A binder for this site on a TetR family transcriptional regulator from Pseudomonadota has to fit two kinds of surface at once. One is helical, with small, hydrophobic and aromatic residues beside positive charges. The other is a largely polar loop with a tyrosine in it. The problem is to cover the nonpolar parts while leaving charged and hydrogen-bonding groups with partners.

Target sequence: MIREAISYSRKLKLGRIKEGEIYSQEKMTETTYRPRVMSERALKTRAKIMDATRAFIVREGVGRLSIDKIVKESGTSKGAFLYHFKNRKALFCALVEEYVDHLNERMNFHMSKYQDAEEPLILGYASWYEDFDKDDGGFAVLGVALLALLLHEPDALKPFHDWYAKVFKMVQDSPIKTPQLLTAIMAFEGFFFTHKMGFDSLDKETKEATWKYIIEQVAPQPKRKTVESSKEKISA

Starting binder sequence: GSNLTPEERAIYEAMGDIAMARLESLLAQEDIAEDLLEKEKSKKKKREYREILYEIDGMKAKTHDTIEDVHEALQ

The binder is a 75-residue miniprotein. Its first helix lies against target Gly79, Leu82 and Lys86, while its second runs from target Tyr33 and Arg36 past Tyr83 to Arg41. All structures and effects here come from a model that predicts structure, not from measurement, and real binding may differ. Each candidate is made from, and compared with, the current lead, initially the starting design.

The first candidate changes binder glutamate 48 to threonine, at a second-helix position with no lasting target contact. Predicted binding is about the same, and the mutation is not kept. The binder shifts on the target, but Thr48 also finds no steady partner, which probably explains the indifference.

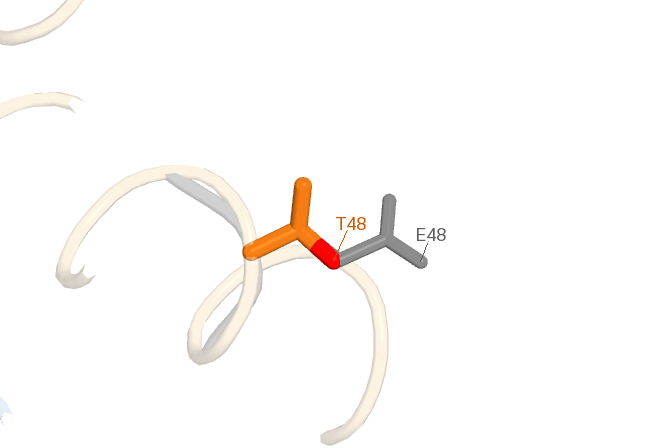
Glutamate 48 to threonine, with the old side chain gray and the new one orange; target residues, blue in close-ups, are too distant to appear here. Here and below, any dashes link polar atoms that lie close in one sampled model; some don't hold up in repeat predictions, and the text doesn't count them.

Two second-helix mutations come together next: isoleucine 52 to arginine and glutamate 68 to aspartate. Ile52 has no steady contact, whereas Glu68 rests against target Arg41. Predicted binding is far weaker, and both are dropped. The binder can no longer be placed with confidence. Aspartate may be too short, or arginine may disturb the binder's own packing; the pair does not separate these possibilities.

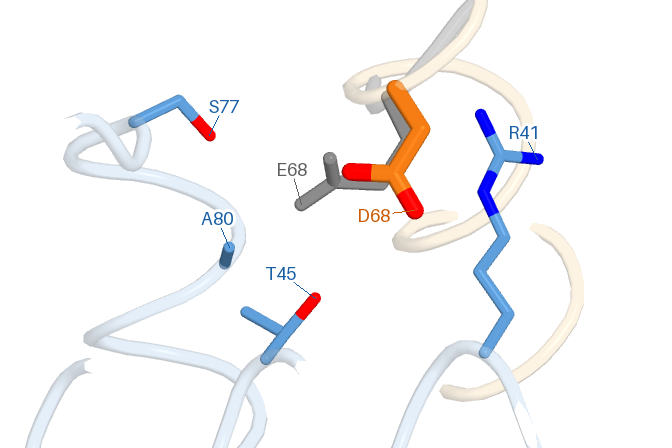
Glutamate 68 to aspartate, overlaid on the earlier pose near target Arg41 and Thr45.

In the first helix, a candidate changes methionine 20 to leucine and leucine 37 to phenylalanine. Met20 lies on target Gly79, and Leu37 has no regular partner. Binding is predicted to be stronger, so this becomes the current lead. In a shifted pose, Leu20 only grazes Gly79 and Leu82, while Phe37 meets target Thr31, Thr32 and Tyr33. Binder Leu53 gains a backbone hydrogen bond to Tyr33, and binder Asp57 reaches target Pro35. The aromatic ring plausibly helps seat the loop, although neither mutation is tested alone.

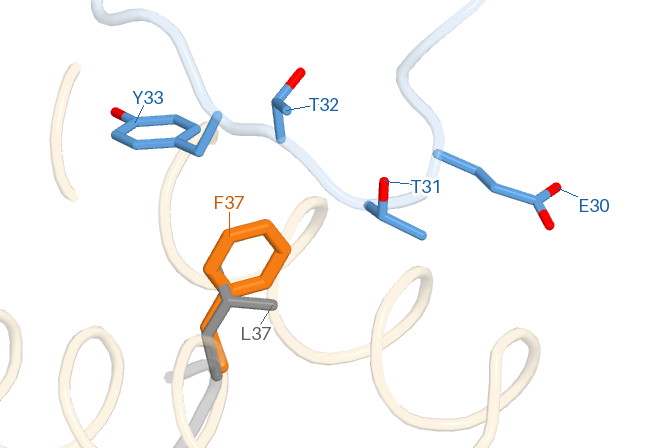
Leucine 37 to phenylalanine, with target Glu30, Thr31, Thr32 and Tyr33.

Mutating leucine 23 to methionine alters a first-helix residue that touches target Gly79, Leu82 and Tyr83. The result is stronger predicted binding, and Met23 is carried forward. It contacts only Tyr83, but binder Leu20 now meets target Lys78, and binder Ile67 meets target Ala80. A flexible, unbranched side chain may let its neighbors settle more closely against the helical surface.

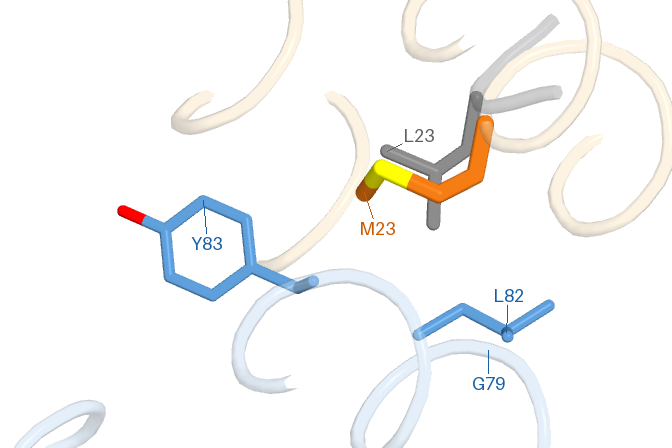
Leucine 23 to methionine, with target Gly79, Leu82 and Tyr83.

The next candidate combines leucine 27 to lysine in the first helix with arginine 47 to lysine in the second. Leu27 covers target Leu82, and Arg47 forms a salt bridge with target Glu30. Predicted binding weakens sharply, so neither is retained. No reliable pose emerges. Placing a charge against Leu82 is a plausible cost, but the loss of arginine at 47 could matter as much.

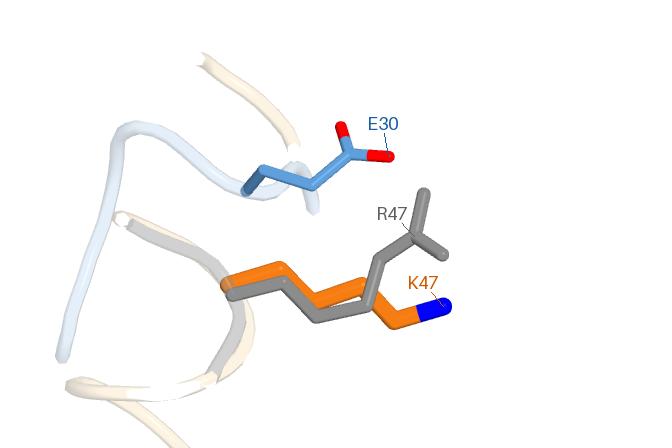
Arginine 47 to lysine, overlaid on the earlier pose near target Glu30.

Glutamate 34 to tyrosine, in the first helix, is paired with aspartate 65 to glutamine, in the second. The original acids form salt bridges with target Lys86 and Arg41, respectively. This candidate is predicted to bind far more weakly and is set aside. Its position on the target is uncertain. Removing negative charges that face basic residues is the likely cause, though the share of each mutation is unknown.

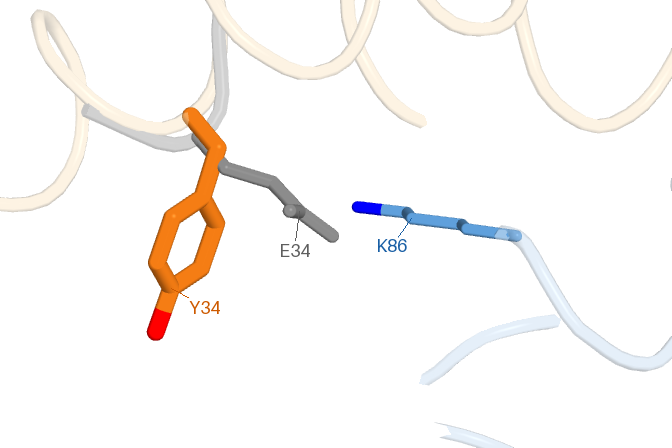
Glutamate 34 to tyrosine, overlaid on the earlier pose near target Lys86.

Another candidate changes histidine 64 to phenylalanine, where the second helix sits against target Ala42, Ala80 and Tyr83. Predicted binding is stronger, and Phe64 joins the current lead. The new ring keeps those contacts and adds target Arg41 and Thr45. A patch of alanine methyl groups and a tyrosine ring probably suits the larger, nonpolar phenyl group better than a polar imidazole.

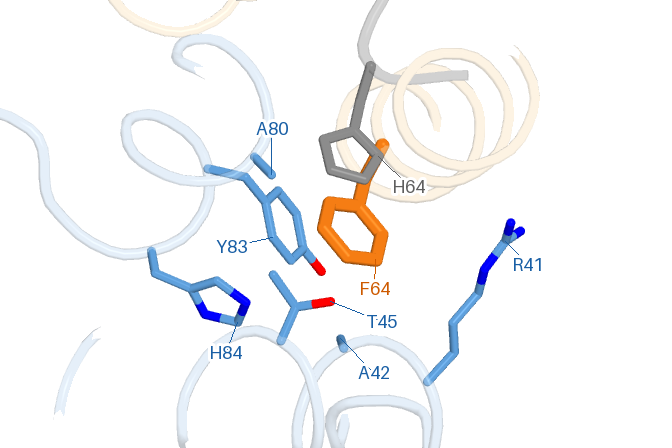
Histidine 64 to phenylalanine, with target Arg41, Ala42, Thr45, Ala80 and Tyr83.

Aspartate 31 to tryptophan and glycine 58 to tyrosine put an aromatic residue on each helix. Asp31 makes a salt bridge with target Lys86, and Gly58 just brushes target Arg36. Predicted binding hardly changes, so the current lead stands. Trp31 has only glancing contact with Lys86, while Tyr58 lies against target Arg16 and Arg36. New packing may offset the lost salt bridge, or both changes may matter little.

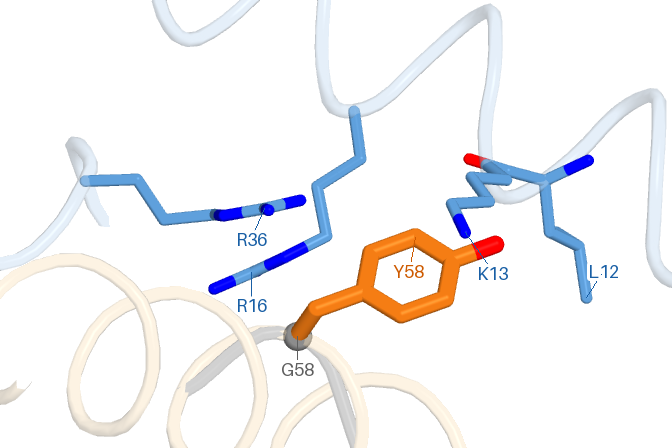
Glycine 58 to tyrosine, with target Leu12, Lys13, Arg16 and Arg36.

Changing lysine 46 to histidine replaces a second-helix residue that leans on target Thr31. The prediction is for similar binding, and Lys46 stays. Histidine also touches Thr31, although binder Phe37 loses contact with target Tyr33. Either side chain appears able to supply this modest packing.

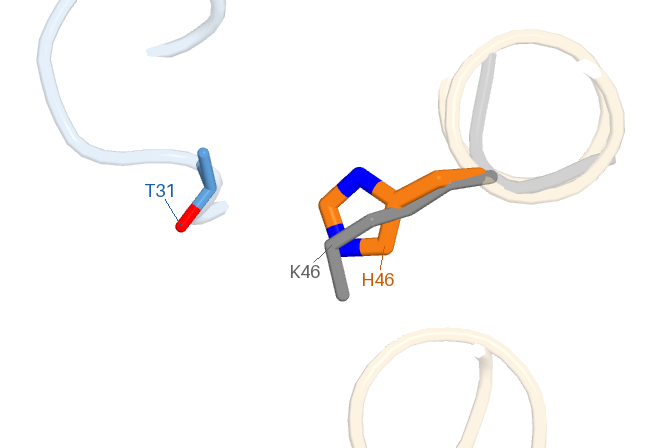
Lysine 46 to histidine, with target Thr31.

Farther along that helix comes lysine 60 to tryptophan, at a position resting on target Tyr83. Much weaker binding is predicted, and the mutation is rejected. Trp60 reaches target Arg10 and Leu82 as well as Tyr83, but the binder moves: its Glu24 leaves Leu82, and its Ile67 leaves target Ala80. The bulky indole seems to gain its own contacts at the expense of the surrounding fit.

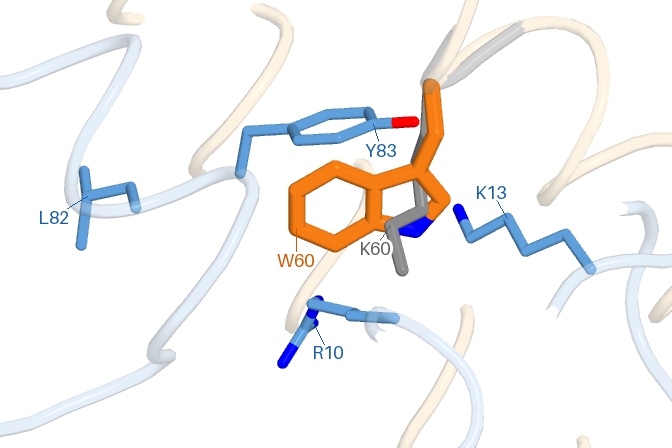
Lysine 60 to tryptophan, with target Arg10, Lys13, Leu82 and Tyr83.

Near the end of the second helix, glutamate 72 to glycine replaces a salt-bridge partner of target Arg41. Predicted binding holds roughly level, and the current lead is unchanged. The pose shifts, and Gly72 makes no steady contact. This bridge may be dispensable because other binder acids, including Asp65 and Asp69, lie near the same arginine.

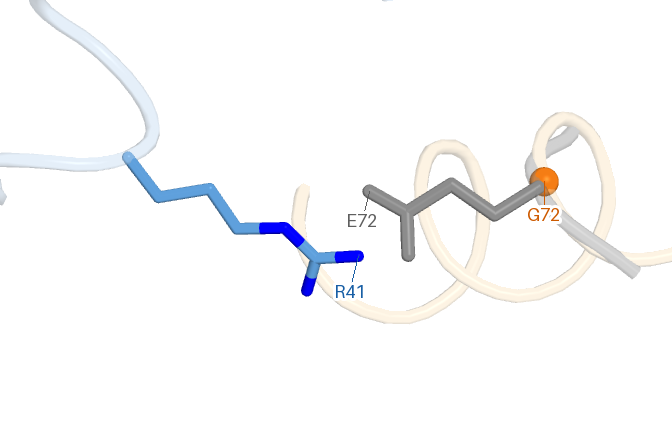
Glutamate 72 to glycine, with target Arg41.

The following candidate changes arginine 47 to tyrosine. In the current lead, this second-helix arginine has no persistent target contact. Predicted binding is far weaker, so Arg47 remains. The variant has no dependable pose, and the contacts do not explain the loss. Since the candidate containing Lys47 also fares poorly, arginine itself may matter here, perhaps within the binder.

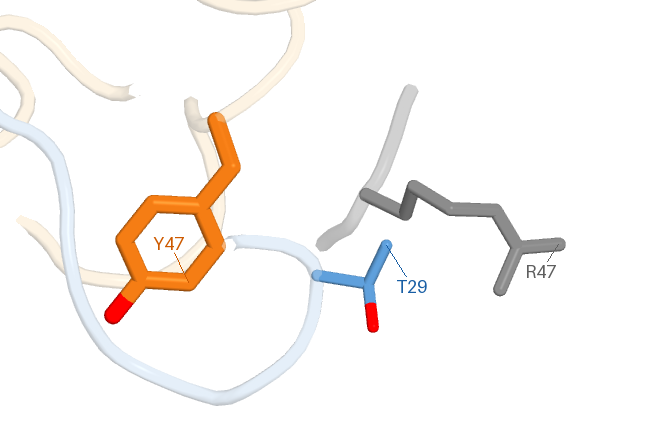
Arginine 47 to tyrosine, overlaid on the earlier pose near target Thr29.

Glycine 58 to glutamate places an acid where the second helix skims target Arg36. There is no appreciable change in predicted binding, and glycine is retained. Despite the nearby positive charge, Glu58 forms no lasting contact. Together with the Tyr58 candidate, this suggests a tolerant position at the rim of the interface.

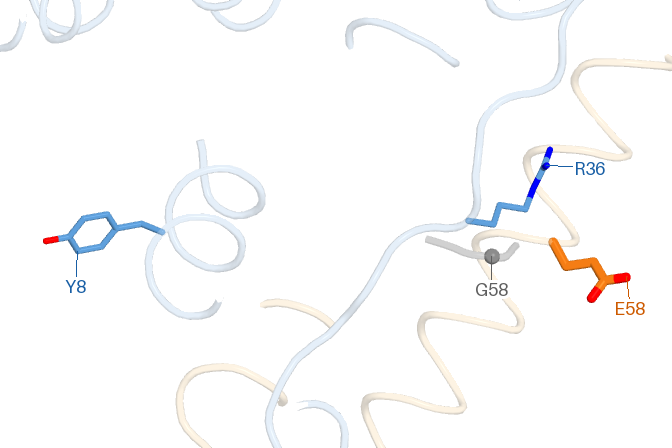
Glycine 58 to glutamate, with target Tyr8 and Arg36.

Next is glutamate 68 to leucine. In the current lead, this second-helix acid lies along target Arg41 and hydrogen-bonds to target Thr45. Predicted binding is weaker, and leucine is not adopted. Leu68 still touches Arg41 but cannot make the hydrogen bond. As the pose shifts, binder Phe64 loses Arg41 and binder Tyr54 gains target Arg36. Leucine apparently replaces the packing of glutamate but not its polar role.

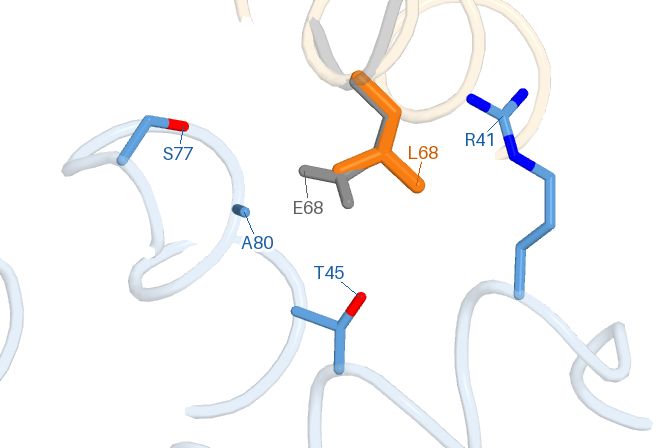
Glutamate 68 to leucine, with target Arg41, Thr45, Ser77 and Ala80.

At the same position, glutamate 68 to arginine reverses the charge of the residue touching target Arg41 and Thr45. Binding is expected to be much weaker, and Glu68 stays. No trustworthy placement is found. Repulsion from Arg41 is a reasonable inference, and the aspartate, leucine and arginine candidates all fit a preference for an acid with the reach of glutamate.

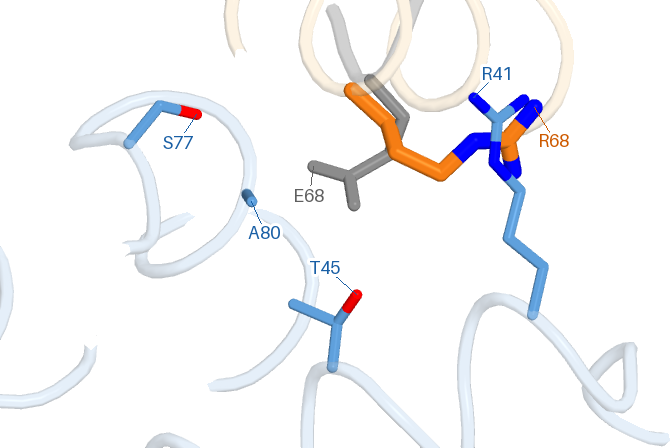
Glutamate 68 to arginine, overlaid on the earlier pose near target Arg41 and Thr45.

Arginine 50 to serine shortens a second-helix side chain that lies against target Thr29 and Tyr33. Predicted binding is essentially unchanged, and the current lead keeps arginine. Ser50 still touches Tyr33, while binder Tyr54 trades Tyr33 for target Arg36. That rearrangement may compensate for the smaller side chain.

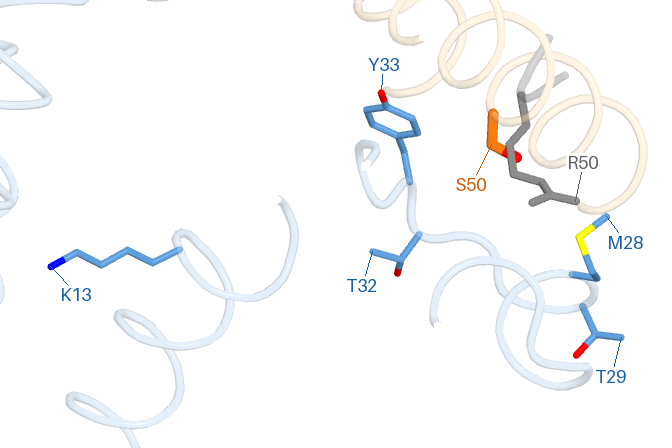
Arginine 50 to serine, with target Met28, Thr29, Thr32 and Tyr33.

The best design of the series carries methionine 20 to leucine, leucine 23 to methionine, leucine 37 to phenylalanine and histidine 64 to phenylalanine. Its predicted binding is far stronger than that of the start, and its interface is modelled with confidence.

Final binder sequence: GSNLTPEERAIYEAMGDIALARMESLLAQEDIAEDLFEKEKSKKKKREYREILYEIDGMKAKTFDTIEDVHEALQ

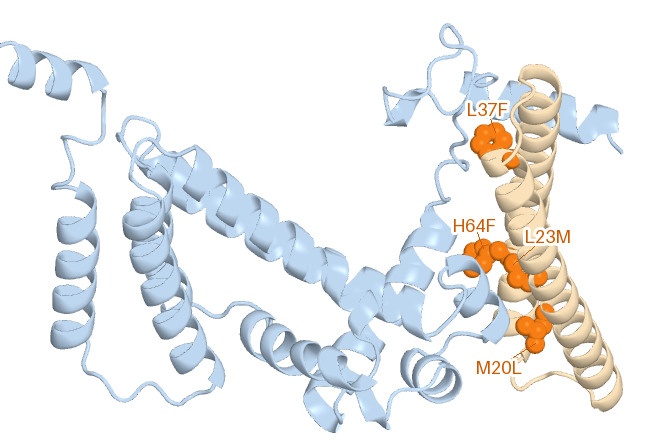
The final complex, with the target pale blue, the binder pale orange and side chains that differ from the start as orange spheres.

On the target's helical surface, the predictions favor well-fitted nonpolar side chains: phenylalanine at binder position 64 against target Ala42, Ala80 and Tyr83, and methionine at 23 against Tyr83. Each is supported by a single mutation, and binder Leu20, Leu27 and Ile67 extend that patch. At the loop, they favor binder Phe37 against target Thr31 through Tyr33, though its benefit is seen only together with Leu20. Binder Leu53, Tyr54 and Asp57 add contacts along that loop.

Around this packing, the predictions favor acids facing target Arg41 and Lys86, most clearly glutamate at binder position 68, which also reaches target Thr45. They argue against neutralizing binder positions 34 and 65 together, placing a positive charge at 68, putting tryptophan at 60 or replacing Arg47, and possibly against lysine at 27. Binder positions 46, 48, 50, 58 and 72 tolerate the substitutions tried, with no predicted gain.